# Mutating a nanobody against CheW

The target was the bacterial chemotaxis protein CheW: MSVKERLNNDLLEDEYEEDEDTQEDKFLTFVLNREEYGIEIRHVTEIIGIQNITEVPDMPHYIKGVINLRGKVIPVMDVRLRFGVAERDYDDRTCIIVINIEEQSVGMIVDRVSEVLDIPKSEVAPPPKVKKGESSRFIKGMGKVGERVKILLNEYQLLFDFNKGED

The starting nanobody, numbered sequentially like the target, was: EVQLVESGGGLVQPGGSLTLSCAASGFTFSNYIMDWYRQAPGKKRELVAFIFRSGKTVYMDSVKGRFTISRDNAKNSVYLQMNSLRAEDTAVYYCAAARSPFLPVSWGQGTLVTVSS

The two are predicted to dock like this:
């Protein structure tokens, strides 16, 4: 069973959990540019492989276009481009993480997905005070998992904040 | 037919204020994200602000604190209150309706705002 298939099965099993407090501390982790990131699983609806993306004019450069997901037209963001890092060719590990915020579904292209982890609030440190690069404004915290640190993202800011230079 | 009609543009001095309005018809207004875009002469059209169905708002950095987007679902209208106007705000302002962020499906014809002393 591929990592994508296992993680999608985990998402389906999480749907019958009735305690929303346990979902607040659960994160889907993924890799981008050799760094590990996390987003809250409550926003994730599914994980799919890379698909044919239809380019759309007049979009921010980090919006690669749209995909058709079971009849719905969903914008797809390249998270490398969103962070201002070099684009890479997609391969069989490349995933689209579909998230839903403000009743909007958006796909996030990442280098690969990893796992679902519990990261309690007590294990989350504030984001670094030194702001470097464009990605720093999307970081909401640093999650400690054993000896490793996951960069936790603010999904709302990642998807919807924009600035003049990117239009 | 779907229509978006902007109004309220005009000539204003720097530091002044102006309220733009956009009247919508021909669709279920409350189901859409509503946007304001602007296009200065010789420039690309740029997103200025948008408002979700919930009423939550997002602004470009250069207008935060000066511009306020709002909606009135009962009147099928979206507004842009522009305060502390600058010469750089001179542009044609367009109202747009979108079902998804960054994917407008309908546009108005625009209303001109000129900020000049």

All structures and binding changes here came from computer predictions, with nothing measured at the bench.

## 1. Arg99→Glu

In the binder's CDR3, Arg99 only grazed CheW's Gln104. Arg99→Glu was predicted to strengthen binding greatly, and this mutant became the parent sequence. Glu99 also just grazed Gln104; elsewhere, binder Arg45 met CheW's Asp58, and binder Phe52 left CheW's Tyr156. The local contacts did not explain so large a gain.

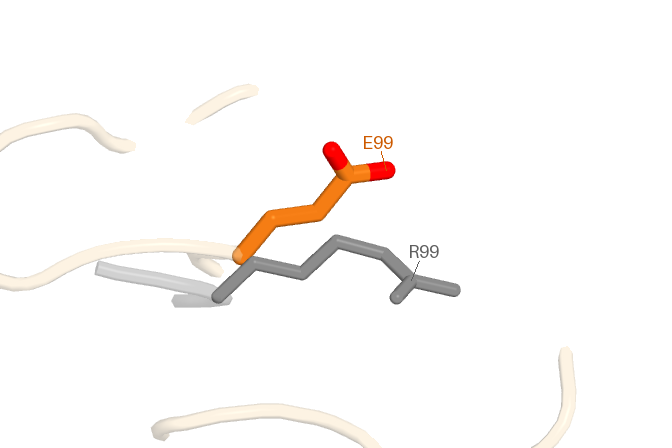
Arg99→Glu, with the old side chain gray and the new orange; target residues, blue in close-ups, were too distant to draw. Here and below, any dashes link polar atoms that lie close in one sampled model; the text follows the consensus of the predictions, so the two can differ.

## 2. Arg53→Gly/Lys56→Thr/Ser100→Arg

In CDR2, Arg53 and Lys56 formed salt bridges with CheW's Glu103 and Glu102, respectively, while CDR3's Ser100 brushed the target. The mutant showed far poorer predicted binding and was dropped. Thr56 hydrogen-bonded to Glu102, and Arg100 to CheW's Val73 backbone, but the bridges were gone and Arg100 sat near CheW's positive Lys72. Less favorable charge pairing may have been responsible.

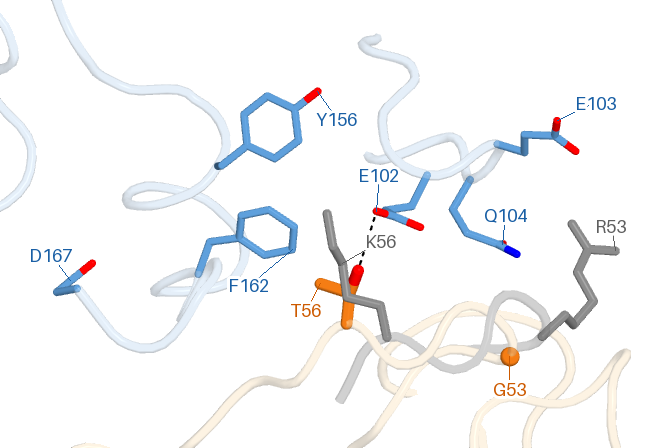
Lys56→Thr and Arg53→Gly, with CheW's Glu102, Glu103 and Phe162.

## 3. Arg53→Lys/Ser100→Arg/Pro101→Val

Arg53 paired with CheW's Glu103, Ser100 made glancing contact, and Pro101 rested against CheW's Gln104 and Phe160. Built from the parent sequence, this mutant was modelled as much the stronger binder, and all three mutations were carried forward. Lys53 kept the salt bridge, Arg100 hydrogen-bonded to CheW's Val73 backbone, and the backbones of Val101 and Glu99 bonded to Gln104. Valine's backbone NH, which proline lacks, plausibly helped, though this mutant alone could not assign credit.

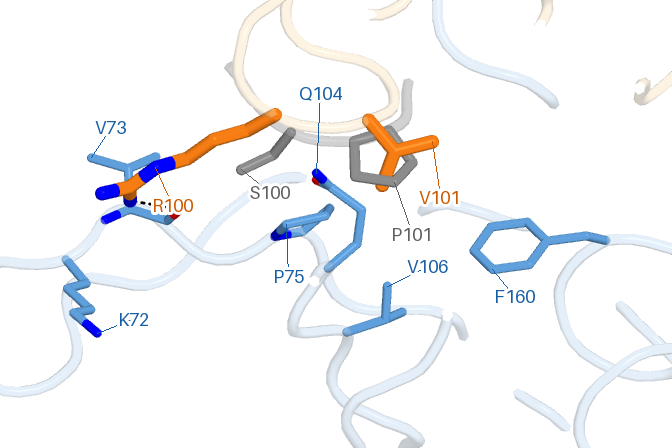
Pro101→Val and Ser100→Arg, with CheW's Val73, Gln104 and Phe160.

## 4. Lys56→Leu

Back in CDR2, Lys56 bridged to CheW's Glu102 and lay against its Phe162. With leucine, predicted engagement faded, so the parent sequence stayed. Leu56 touched those residues and CheW's Tyr156, but the extra packing apparently could not replace the charge pair.

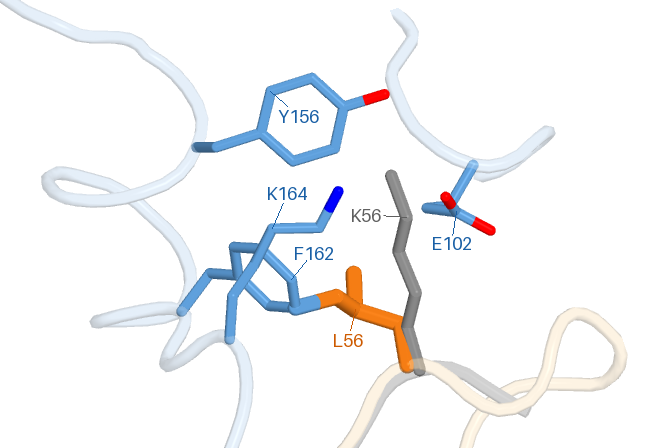
Lys56→Leu, with CheW's Glu102, Tyr156 and Phe162.

## 5. Lys56→Gly/Val58→Tyr/Val101→Pro

Lys56 held CheW's Glu102, Val58 touched its Phe160 and Phe162, and Val101 bonded to its Gln104. The model estimated that these mutations sharply diminished binding. It could not place the nanobody reliably, so there were no new contacts to interpret.

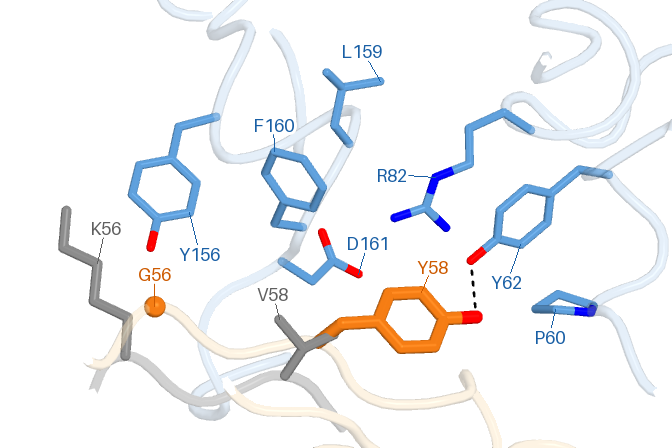
Val58→Tyr and Lys56→Gly, with CheW's Tyr156, Phe160 and Asp161.

## 6. Thr57→Asp/Arg100→Glu/Phe102→Gly

Thr57 skimmed CheW's Phe162, Arg100 bonded to its Val73, and Phe102 nestled among its Pro60, Ile63, Pro75 and Phe160. In the model, these mutations appeared to leave the nanobody far worse at binding. No dependable arrangement emerged. Removing a ring from a hydrophobic patch may have been costly, but the added negative charges could also have contributed.

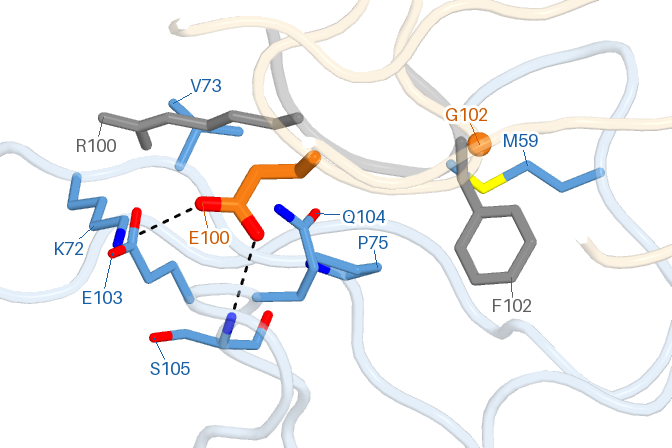
Arg100→Glu and Phe102→Gly, with CheW's Lys72, Val73 and Pro75.

## 7. Asp35→Ala/Val101→Pro/Phe102→Trp

CDR1's Asp35 had no lasting target contact, Val101 bonded to CheW's Gln104, and Phe102 occupied that hydrophobic patch. Together, the mutations were predicted to weaken binding greatly. Trp102 reached further, to CheW's Met59, Val106 and Leu159, while Pro101 lost the backbone bond and Ala35 stayed uninvolved. Broader contact apparently did not compensate for what was disturbed.

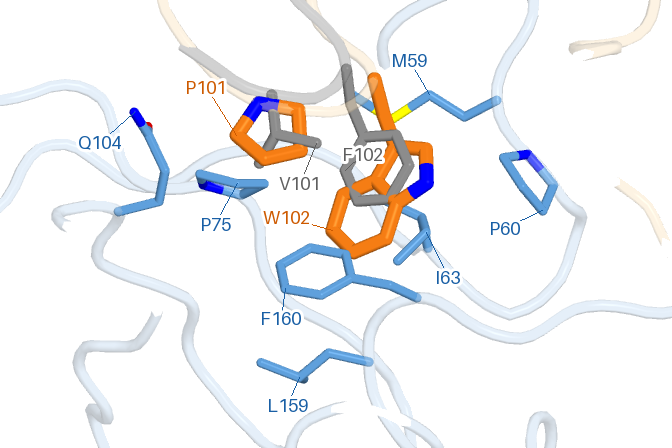
Phe102→Trp and Val101→Pro, with CheW's Pro60, Gln104 and Phe160.

## 8. Gly55→Gln/Val101→Glu/Leu103→His

Gly55 had no regular partner, Val101 leaned on CheW's Gln104 and Phe160, and Leu103 on its Met59 and Val66. This mutant showed much poorer computed binding and no trustworthy placement. Polar side chains may have suited those largely greasy surfaces badly.

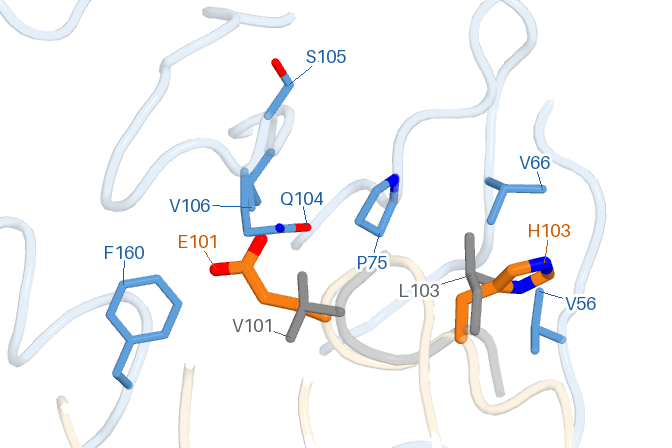
Val101→Glu and Leu103→His, with CheW's Val66, Gln104 and Phe160.

## 9. Val101→Pro

Here Val101, with its backbone bond to CheW's Gln104, was changed alone. Compared with the parent sequence, the mutant was the weaker predicted binder. Proline still touched CheW's Gln104 and Phe160, but the bond disappeared, and binder Ile33 and Phe52 lost contact with Gln104. That supported a role for the backbone NH.

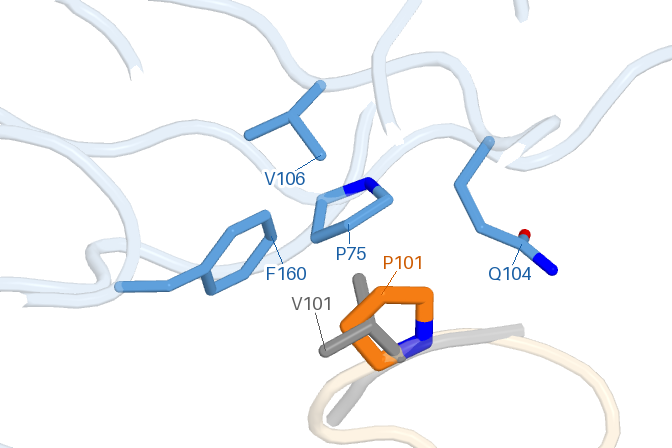
Val101→Pro, with CheW's Gln104 and Phe160.

## 10. Phe50→Ser

CDR2's Phe50 lay against CheW's Phe160. With serine, modelled engagement fell steeply. Ser50 made no lasting contact, the nanobody shifted, and binder Phe52 came away from CheW's Glu102 and Phe162. The ring at 50 probably helped seat the surrounding interface.

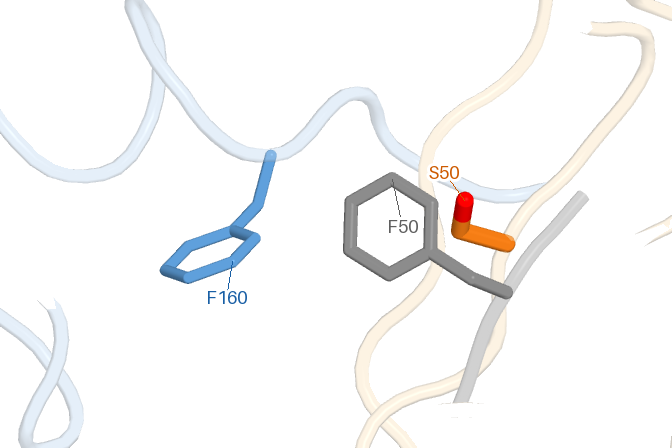
Phe50→Ser, with CheW's Phe160.

## 11. Lys53→Arg/Lys56→Ile/Phe102→Tyr

The lysines paired with CheW's Glu103 and Glu102, while Phe102 sat in the hydrophobic patch. The model estimated that the mutations greatly diminished binding. The nanobody moved, and none of the new residues held steady contact. Losing the charge at 56 may have contributed, but the effects could not be separated.

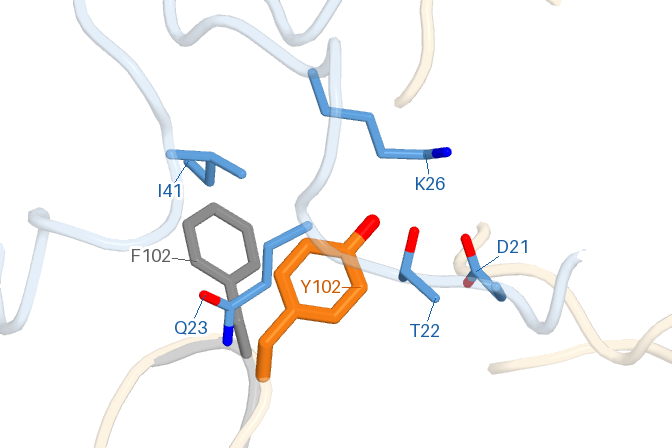
Phe102→Tyr, with the old binder overlaid on the new pose, beside CheW's Asp21, Thr22 and Gln23.

## 12. Lys53→Arg

What about exchanging only Lys53, the partner of CheW's Glu103? In the model, arginine appeared to leave the nanobody worse at binding. Its own bridge survived, but binder Lys56 lost its bridge to CheW's Glu102, and binder Glu99 its bond to CheW's Gln104. Perhaps the bulkier group unsettled neighboring contacts.

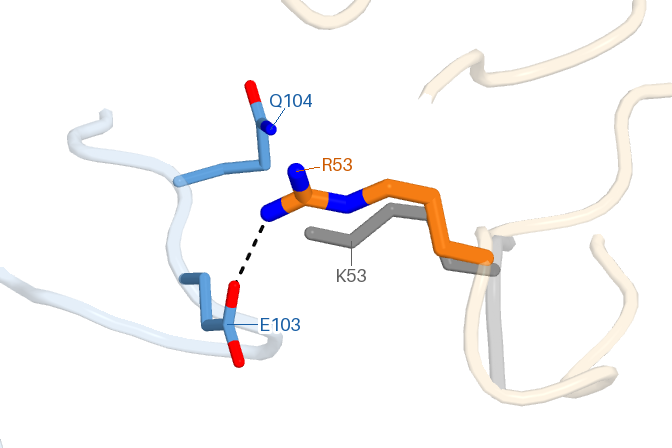
Lys53→Arg, with CheW's Glu103 and Gln104.

## 13. Val58→Lys/Arg100→Asn/Phe102→Trp

Val58 and Phe102 flanked CheW's Phe160, and Arg100 bonded to its Val73. These mutations were predicted to weaken binding severely. In a shifted pose, Lys58 bridged to CheW's Asp161, Asn100 touched its Pro75, and Trp102 spread across the patch. Losing the Val73 bond and framework contacts with CheW's Asp58 and Pro60 may have outweighed those additions.

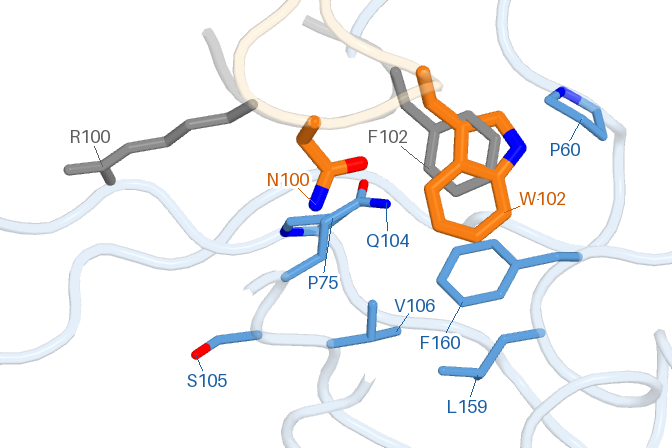
Phe102→Trp and Arg100→Asn, with CheW's Pro60, Pro75 and Phe160.

## 14. Val58→Lys/Arg100→Phe/Val101→Pro

Val58 touched CheW's Phe160 and Phe162, while Arg100 and Val101 bonded to its Val73 and Gln104. The mutant showed far poorer predicted binding. Lys58 hydrogen-bonded to CheW's Gln157, and Phe100 and Pro101 met its Phe160, but the nanobody shifted and the framework again left CheW's Asp58. New packing seemed a poor exchange for the loop's lost hydrogen bonds.

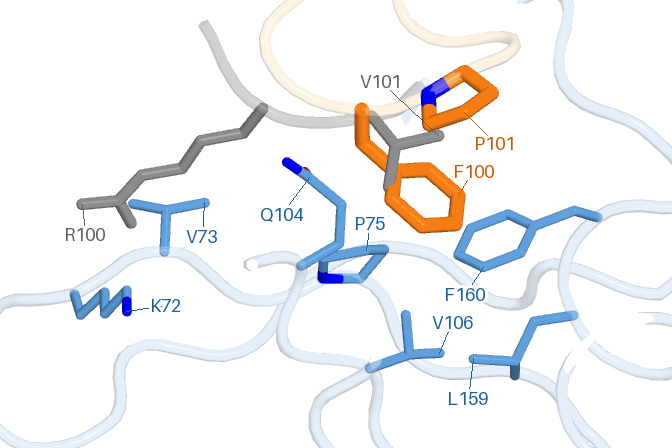
Arg100→Phe and Val101→Pro, with CheW's Pro75, Gln104 and Phe160.

## 15. Phe50→Tyr/Phe52→Ile/Phe102→Tyr

Each of these binder phenylalanines touched CheW's Phe160. The mutant's computed engagement declined. Tyr50 kept that contact, whereas Ile52 and Tyr102 lost it while holding other partners. Thinner packing around Phe160 was a plausible cause, though no single mutation could be blamed.

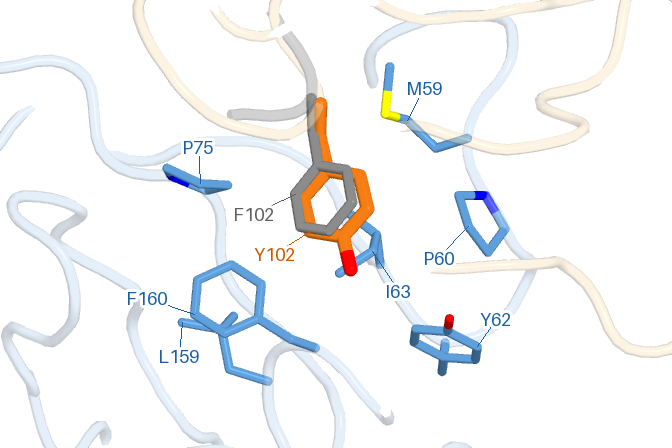
Phe102→Tyr, with CheW's Met59, Pro60, Ile63 and Phe160.

## 16. Phe52→Val/Ser54→Gly/Gly55→Arg

Phe52 spanned CheW's Glu102, Gln104, Phe160 and Phe162; Ser54 hydrogen-bonded to that same glutamate, and Gly55 had no steady partner. The model estimated a large loss of binding. None of the replacements maintained contact, and binder Phe102 left CheW's Phe160, suggesting that CDR2 helped support CDR3's fit.

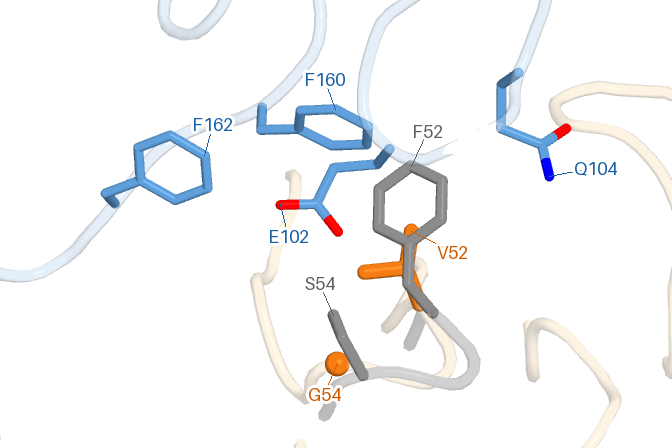
Phe52→Val and Ser54→Gly, with CheW's Glu102, Gln104 and Phe162.

## 17. Ser54→Phe

Ser54, hydrogen-bonded to CheW's Glu102, was now mutated by itself. Phenylalanine appeared to leave the modelled nanobody worse at binding. The ring merely brushed CheW's Glu103, and binder Lys56 lost its bridge to Glu102. A small hydroxyl probably suited this acidic spot better.

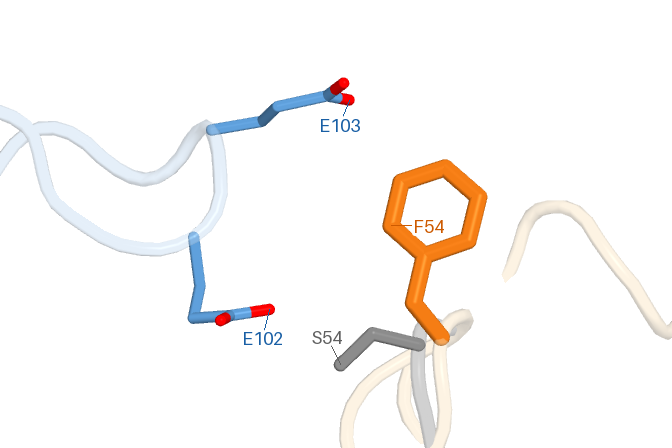
Ser54→Phe, with CheW's Glu102 and Glu103.

## 18. Lys53→Ala

Lys53 supplied the positive charge facing CheW's Glu103. Alanine was predicted to weaken binding. It kept no target contact, and CDR3 lost some of its hold on CheW's Gln104 and Met59. The missing salt bridge likely mattered, although arginine's result suggested that fit counted alongside charge.

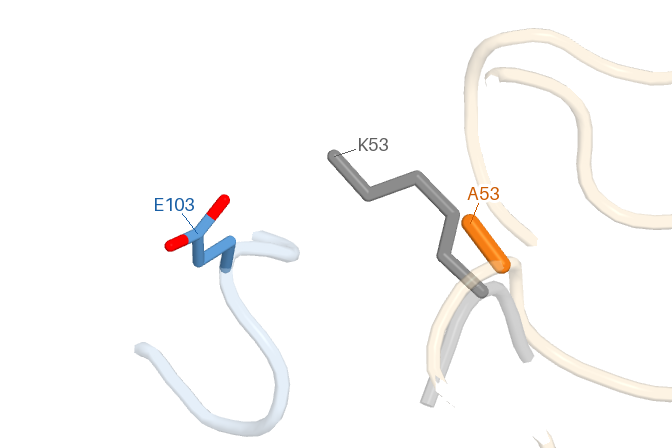
Lys53→Ala, with CheW's Glu103.

## What CheW asked of a binder

The best predicted binder was mutant 3, carrying Arg53→Lys/Arg99→Glu/Ser100→Arg/Pro101→Val. It ranked far above the start, with a confidently modelled interface: EVQLVESGGGLVQPGGSLTLSCAASGFTFSNYIMDWYRQAPGKKRELVAFIFKSGKTVYMDSVKGRFTISRDNAKNSVYLQMNSLRAEDTAVYYCAAAERVFLPVSWGQGTLVTVSS

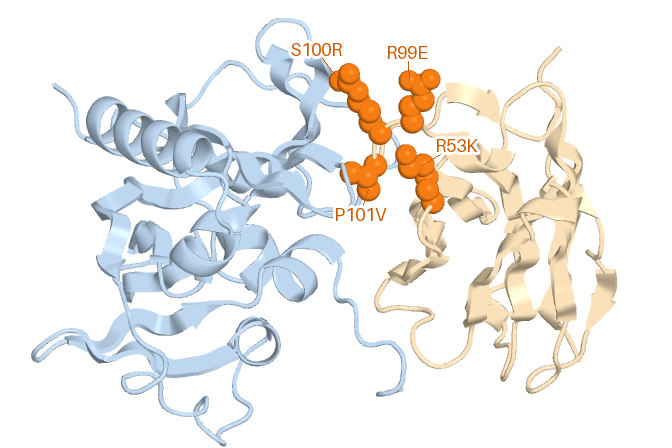
The final complex, with CheW pale blue, the nanobody pale orange, and side chains differing from the start as orange spheres.

So what did the predictions favor? At the center was hydrophobic packing around CheW's Phe160, from binder phenylalanines at 50, 52 and 102 and valines at 58 and 101, with Leu103 alongside. Facing CheW's Glu102 and Glu103, they favored lysines at 53 and 56 and a small hydrogen-bonding serine at 54.

In CDR3, they preferred glutamate to arginine at 99, and a residue at 101 whose backbone could bond to CheW's Gln104. Binder Arg100 bonded to CheW's Val73, while framework Tyr37 and Arg45 held CheW's Asp58. Single mutations supported the choices at 50, 53, 54, 56, 99 and 101; the rest relied on contacts or combined mutations.

The predictions argued against proline at 101, removing CDR2's positive charges, bulk at 54, and small or charged replacements in the hydrophobic center.